The target is a bacterial protein containing a response regulatory domain. Its binding site combines a helical surface, largely hydrophobic but flanked by charged residues, with a neighbouring loop and the start of another helix.

Target sequence: MKTILIVEDERAIAALLSTVLEDEGYRVVMATNGREGLTRLAESLPNLILCDVMMPLLDGIEMCRTLQTNPAYRSVPIVLMTAARRSFSRDHCNYATVLYKPFELDRLLETVAHLIGGTDS

The starting design is a 94-residue minibinder: SLEEELEEKKKEYKEALKEFVKLLEKRGAPEPEIAVHKDLAENFPDNPGSTEKNLDRAYNILIRKATDPEIKKRLEELKKMMKKAHKVIRKIKQ

Here is the predicted structure of the unmutated complex.
């Protein structure tokens, strides 16, 4: 079973994403900010990180940079979520792709399946 | 007017959501599930990610998984109200 870490400070959004991803057969771990996200990563390595860019305390770009200083986490694809239509340099955060809000849940599921090959059940 | 109809459908849906939150709280539902419905009650249709297609998918999942008949019935009613409100939204945007 493949595990997705969702890092999202808005509980309603996190719960919606969790509902849809769990229905597709993924295990979901949730964090409400970047620091909690790093704590969850230290506990268990997910197959994919779905991370909001704009968060209090530690934003998604800063979290991504922190992860890239640790070789153990570099192989985990990071998908950024954002309402902002701006370019993000991969030199500081090697994210796999960006989902621009508002995005369709079908687009989310296609992206996840493409990056980690769906679930084995 | 269509705008008045939208406000009526939004109000009906939001009131039903508030009653559903009370039911979920009474049944001890997990806090994230309660939070989704609270956010919709306050912010529909302006919630990020709360498009008709996304909500329809979420409701279909929740209805399928519901084991409590009262919760299942309420979810079905909420889905219908959401779709009625979005129907008016589509007419306004045409």
């Amino acid at each position: 079973m493949k595990t997705i870490l969702i890092v999202e400070d808005e509980r309603a959004i996190a719960a919606l994403l969790s509902t849809v991803l769990e229905d597709e057969g993924y295990r979901v771990v949730m964090a409400t900010n970047g620091r909690e996200g790093l704590t969850r990563l230290a506990e268990s390595l997910p197959n994919l990180i779905l991370c909001d860019v704009m968060m209090p305390l530690l934003d998604g770009i800063e979290m991504c940079r922190t992860l890239q200083t640790n070789p153990a986490y570099r192989s985990v694809p990071i998908v950024l979520m954002t309402a902002a239509r701006r370019s993000f340099s991969r030199d500081h955060c090697n994210y796999a792709t960006v989902l621009y809000k508002p995005f369709e849940l079908d687009r989310l599921l296609e992206t996840v399946a493409h990056l980690i090959g769906g679930t084995d059940s | 007017s269509l705008e008045e109809e939208l406000e009526e459908k939004k109000k009906e849906y939001k009131e039903a959501l508030k009653e559903f939150v009370k039911l979920l709280e009474k049944r001890g539902a997990p806090e994230p599930e309660i939070a989704v419905h609270k956010d919709l009650a306050e912010n529909f249709p302006d919630n990020p990610g709360s498009t008709e297609k996304n909500l329809d998918r979420a409701y279909n999942i929740l209805i399928r998984k519901a084991t409590d008949p009262e919760i299942k019935k309420r979810l079905e009613e909420l889905k219908k109200m959401m779709k009625k409100a979005h129907k008016v939204i589509r007419k306004i945007k045409q």

Every structure and outcome here comes from computational prediction, and none is measured. Each round mutates the best design so far, the incumbent, and is compared with it.

Is T51Y with I61H a predicted upgrade or downgrade for binding? A large downgrade. The binder's Ile61, on helix 3, rests against the target's Thr19, Val20 and Asp23, while its loop residue Thr51 only grazes target Glu104. The variant cannot be placed reliably, and neither mutation can be blamed alone.

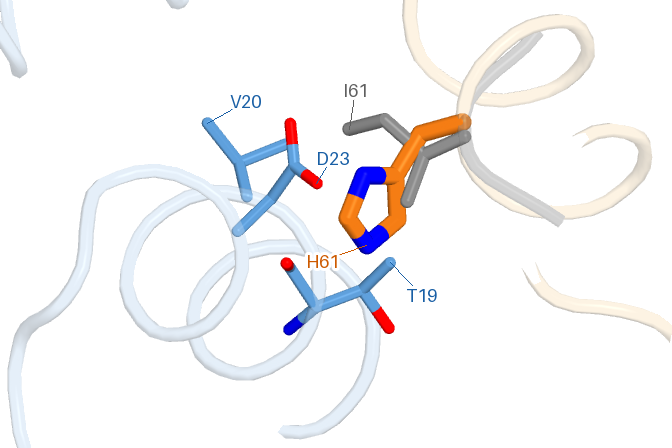
I61H laid onto the earlier pose, with the old side chain gray, the new one orange, and target Thr19, Val20 and Asp23 blue. These views use one predicted model apiece and draw its polar contacts as dashes; some don't hold up in repeat predictions, and the text doesn't count them.

Would swapping in N54H and I61V upgrade modelled binding? No, it is a steep downgrade. Binder Asn54, on helix 3, hydrogen-bonds to the backbone of target Phe103 and Leu105. Histidine may not reproduce that geometry, but position 61 shrinks too, and no dependable complex emerges.

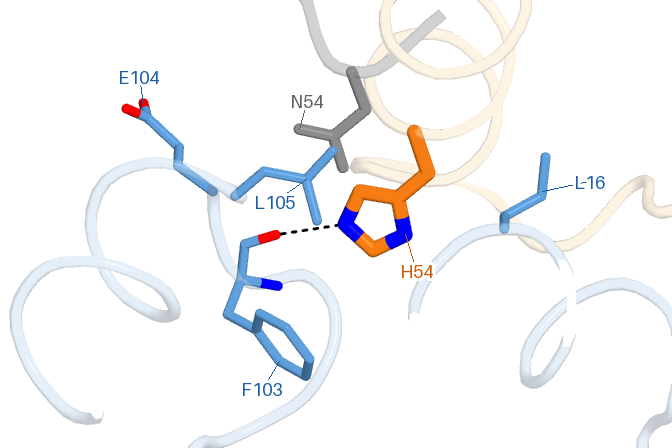
N54H beside target Leu16, Phe103, Glu104 and Leu105.

What is the computed effect of I61V with R64M? Unfavourable: predicted binding suffers. Besides the trimming at position 61, methionine removes the charge that lets Arg64, on binder helix 3, pair with target Asp23. Either could matter, and the variant's placement is uncertain.

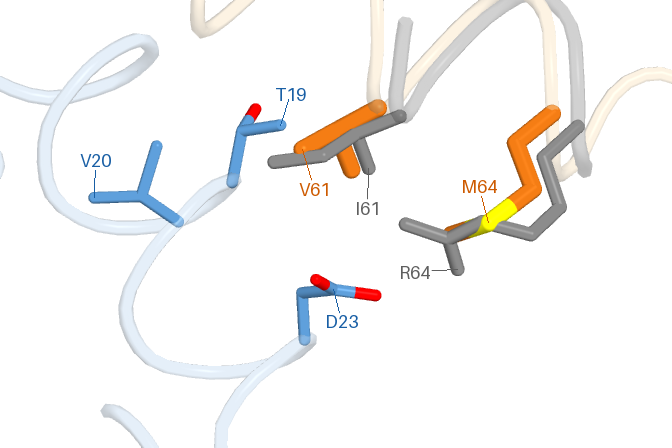
I61V and R64M with target Thr19, Val20 and Asp23.

Does R57D sacrifice predicted binding strength? Yes, heavily. From binder helix 3, Arg57 forms salt bridges with target Glu24 and Asp106 and leans on Leu105. Aspartate probably repels those acids, though there is no trustworthy structure to check.

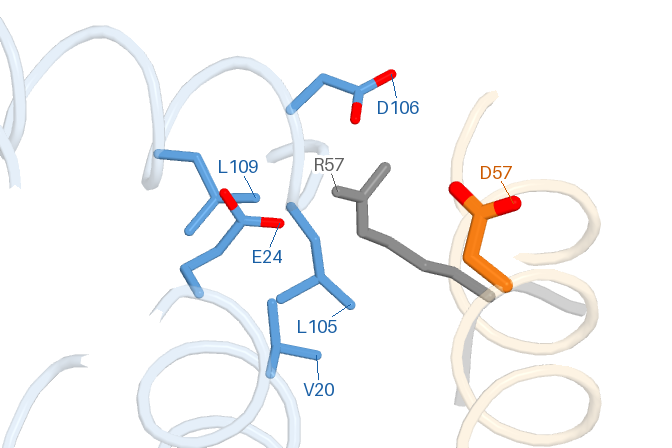
R57D laid onto the earlier pose, near target Glu24, Leu105 and Asp106.

Should I expect P48Y with N54K to leave binding intact, or change it? Expect a change, much for the worse. The binder's loop residue Pro48 only brushes target Glu10 and Ile13, so losing the backbone bonds of binder Asn54 is a plausible cause. With two mutations and no settled pose, that remains an inference.

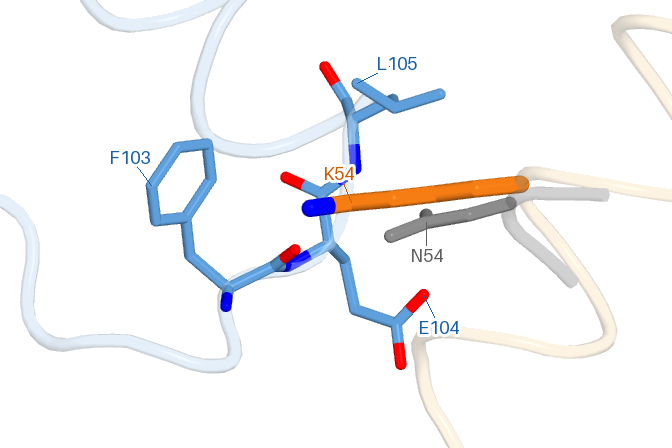
N54K laid onto the earlier pose, beside target Phe103, Glu104 and Leu105.

Is R64V predicted to be better, worse or a tie? Worse. Short, uncharged valine cannot keep arginine's salt bridge to target Asp23. The variant has no reliable placement, suggesting that this bridge helps seat the binder.

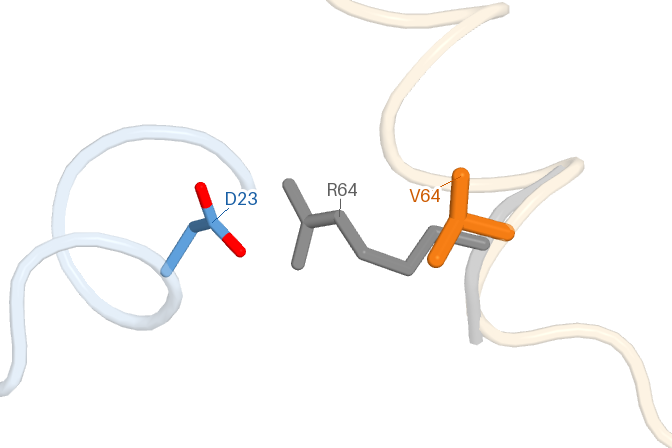
R64V opposite target Asp23.

For modelled binding, is A35W with I61N an upgrade or a downgrade? A severe downgrade. Ala35, on binder helix 2, just reaches target Arg11 and Ala12. Tryptophan might crowd them, or polar asparagine might suit target Val20 poorly, but the complex is too uncertain to say.

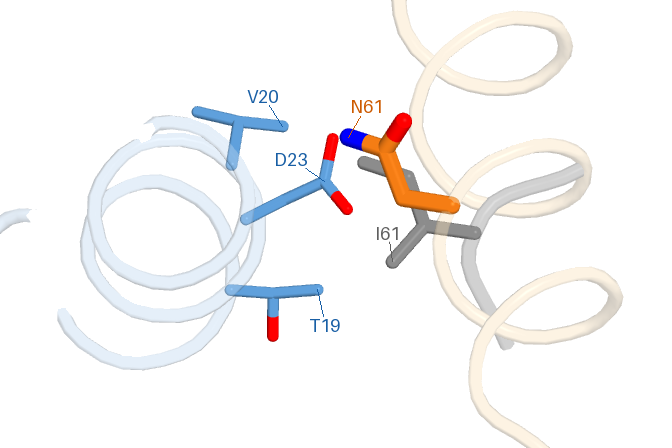
I61N near target Thr19, Val20 and Asp23.

Suppose P32L goes in: is that a predicted upgrade? No, more of a wash. On binder helix 2, leucine keeps proline's contact with target Ala15 and adds Met30, while binder Glu31 loses its salt bridge to target Arg11. The two effects may cancel, and proline stays.

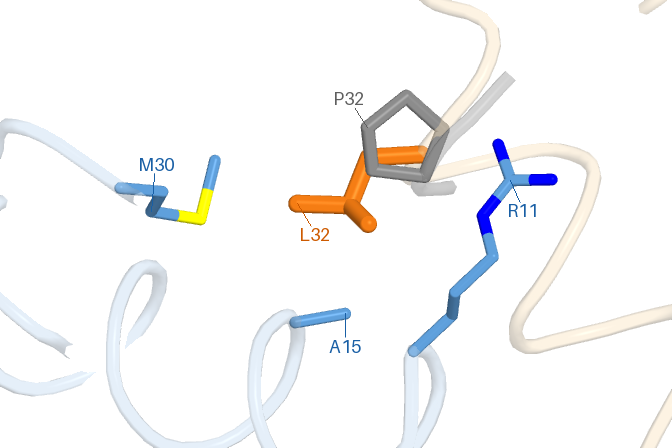
P32L with target Arg11, Ala15 and Met30.

How does E31D affect computed binding? Neutrally: it is about the same. The shorter acid on helix 2 gives up the bridge to target Arg11 and finds no lasting partner, so that bridge appears dispensable. The mutation is not kept.

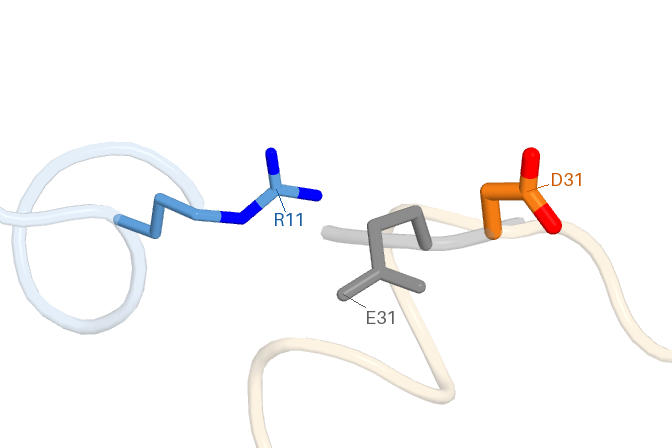
E31D near target Arg11.

Does I61K cost binding strength in the prediction? Yes, a great deal, and no convincing pose remains. Lysine could in principle pair with target Asp23, but a flexible, charged chain is probably a poor substitute for isoleucine against target Thr19 and Val20.

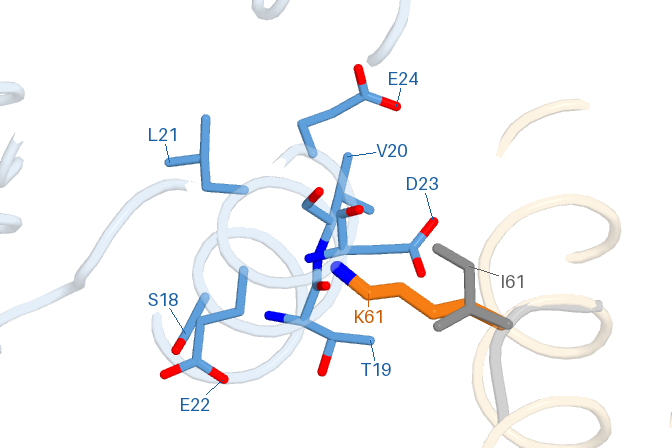
I61K laid onto the earlier pose, along the target stretch from Ser18 to Glu24.

Should I expect I61T to leave binding intact? No, predicted binding falls sharply, and the binder's position becomes uncertain. Threonine branches like isoleucine but is smaller and carries a hydroxyl, which suggests that branching alone is not enough beside target Val20.

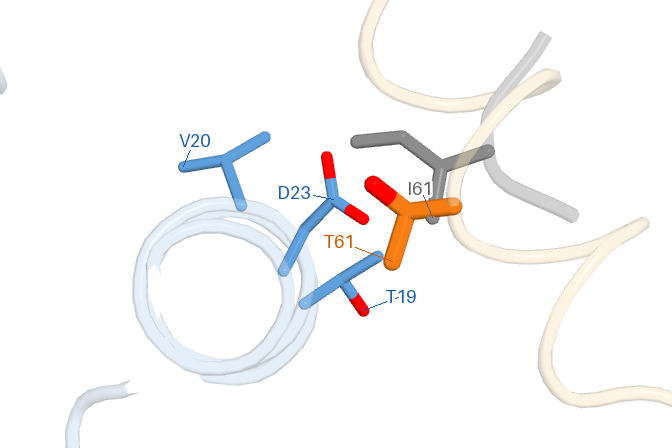
I61T beside target Thr19, Val20 and Asp23.

Does G49L with R57K come out better, worse or tied in the prediction? Far better, and this pair becomes the incumbent. The binder's loop residue Gly49 scarcely meets target Leu16 and Pro102, whereas leucine settles against target Phe103, and neighbouring binder Pro48 now meets target Lys101. Binder Lys57 keeps the bridge to target Asp106 and lies against it and Val20, giving up Glu24 and Leu105. Added hydrophobic contact may explain the gain, but neither mutation is tested alone.

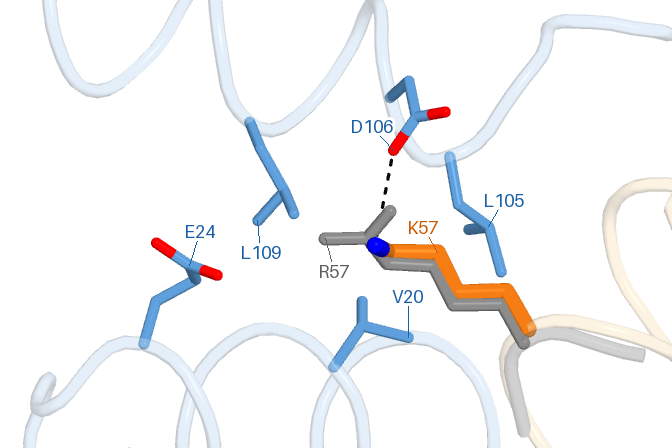
R57K among target Val20, Glu24, Leu105 and Asp106.

Is P32A with N54S an upgrade or a downgrade for computed binding? A large downgrade. Alanine hardly reaches target Ala15, where proline sat snugly. Serine keeps the backbone bond to target Leu105 and bonds to Glu104, but loses the one to Phe103. Binder Thr51 also gains a hydrogen bond to target Glu104, yet binder Lys53 and Lys65 lose salt bridges to target Glu104 and Asp23, respectively. These scattered losses seem to outweigh the gains.

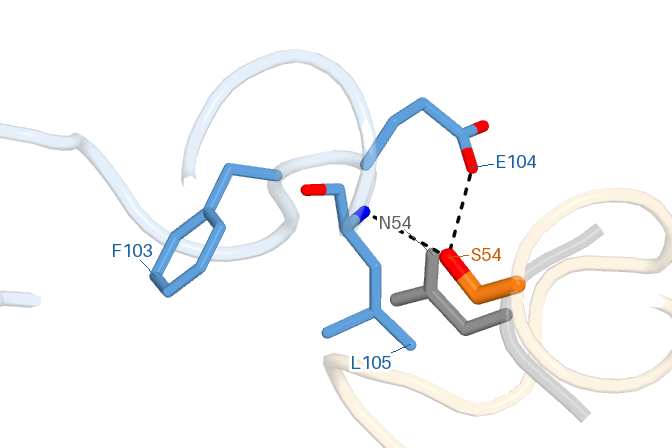
N54S with target Phe103, Glu104 and Leu105.

Would substituting K57Y be a predicted upgrade? No, a major downgrade. Tyrosine still touches target Val20 and adds Leu109, but forfeits the salt bridge to Asp106. Binder Lys53 picks up that bridge without rescuing the design, so the positive charge seems to matter at position 57 itself.

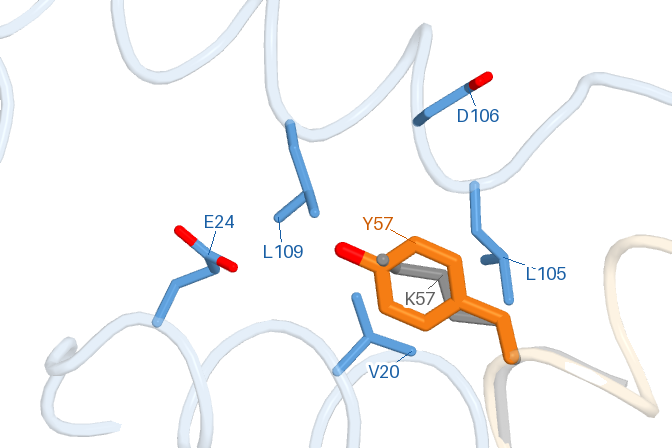
K57Y near target Val20, Asp106 and Leu109.

What does I61W do to modelled binding? It suffers badly. Tryptophan is probably too bulky for isoleucine's place against target Thr19, Val20 and Asp23, although no reliable complex is available to show this.

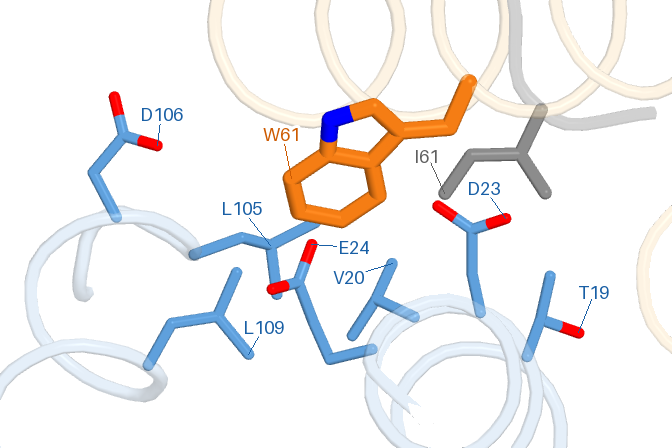
I61W with target residues including Thr19, Val20 and Asp23.

Does I61V sacrifice expected binding strength? No, it is roughly preserved, though the incumbent stays. Valine holds target Thr19 and Asp23 but lets go of Val20, while binder Leu62 gains contact with target Thr19. In this background, a slightly smaller branched hydrocarbon appears sufficient.

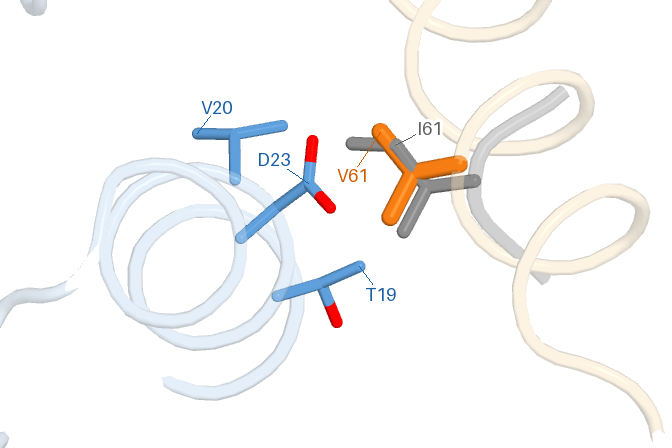
I61V beside target Thr19, Val20 and Asp23.

Should I expect V36I to leave binding intact, or change it? Expect a change for the better, and the mutation joins the incumbent. On binder helix 2, valine contacts target Ala12 and Ala15, whereas isoleucine contacts Ala15 and Leu16. Reaching the larger leucine probably buries more hydrophobic surface.

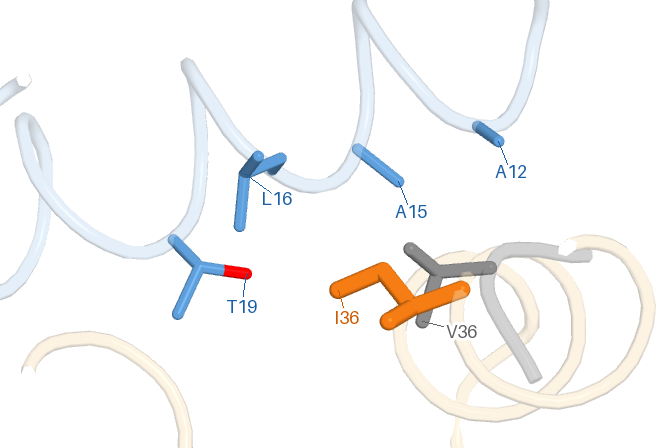
V36I with target Ala12, Ala15, Leu16 and Thr19.

Is I61F better, worse or a tie for predicted binding? Far worse. Binder Ile61 now lies against target Val20 and Asp23, while phenylalanine meets Thr19 and Asp23. Valine makes those same contacts harmlessly, so they do not explain the drop; the ring's bulk may.

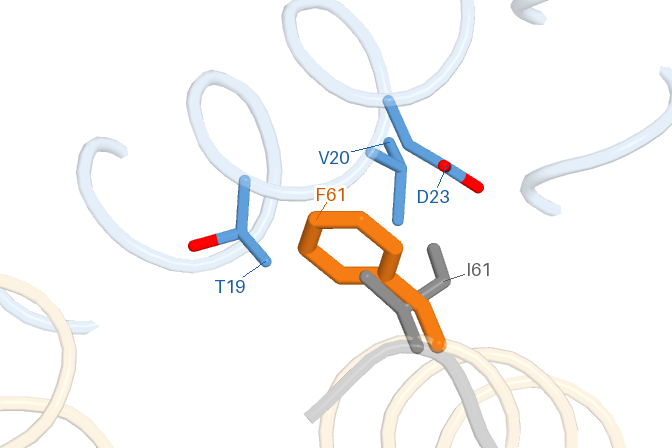
I61F near target Thr19, Val20 and Asp23.

For computed binding, is A35I an upgrade or a downgrade? Neither; it is a sideways move, and alanine stays. Binder Ala35 now sits against target Arg11, and isoleucine extends that contact to Ala12 and Ala15 with no evident benefit.

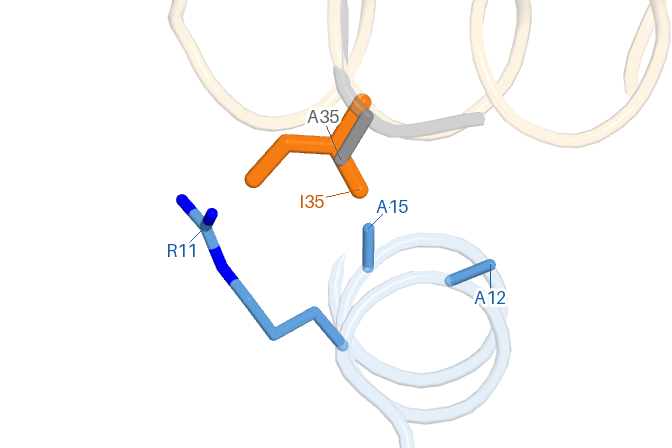
A35I beside target Arg11, Ala12 and Ala15.

Which design ranks best overall? The one carrying V36I, G49L and R57K, which has a confidently modelled interface and is predicted to bind far better than the start.

Its sequence: SLEEELEEKKKEYKEALKEFVKLLEKRGAPEPEIAIHKDLAENFPDNPLSTEKNLDKAYNILIRKATDPEIKKRLEELKKMMKKAHKVIRKIKQ

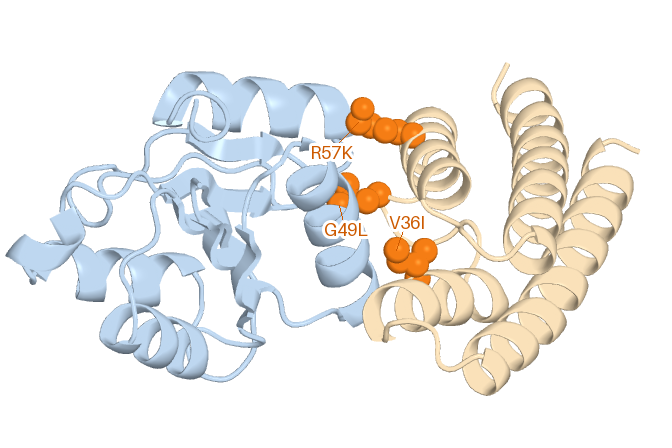
The whole final complex, with the target pale blue, the binder pale orange, and the V36I, G49L and R57K side chains as orange spheres.

What does this target want from a binder? On binder helix 3, the predictions favour a compact, branched hydrophobic residue at 61, isoleucine or valine, facing the target helix around Val20. They favour positive charges at binder positions 57 and 64, paired with target Asp106 and Asp23. They also favour keeping binder Asn54 for its bonds to the target backbone, though it is only ever replaced alongside another mutation. Elsewhere, they favour binder Ile36 against target Ala15 and Leu16 and, together with Lys57, binder Leu49 against target Phe103.

Binder positions 31, 32 and 35 each tolerate a substitution without gaining from it. The predictions argue against polar, charged or aromatic side chains at 61, and against giving up the positive charge at 57 or 64.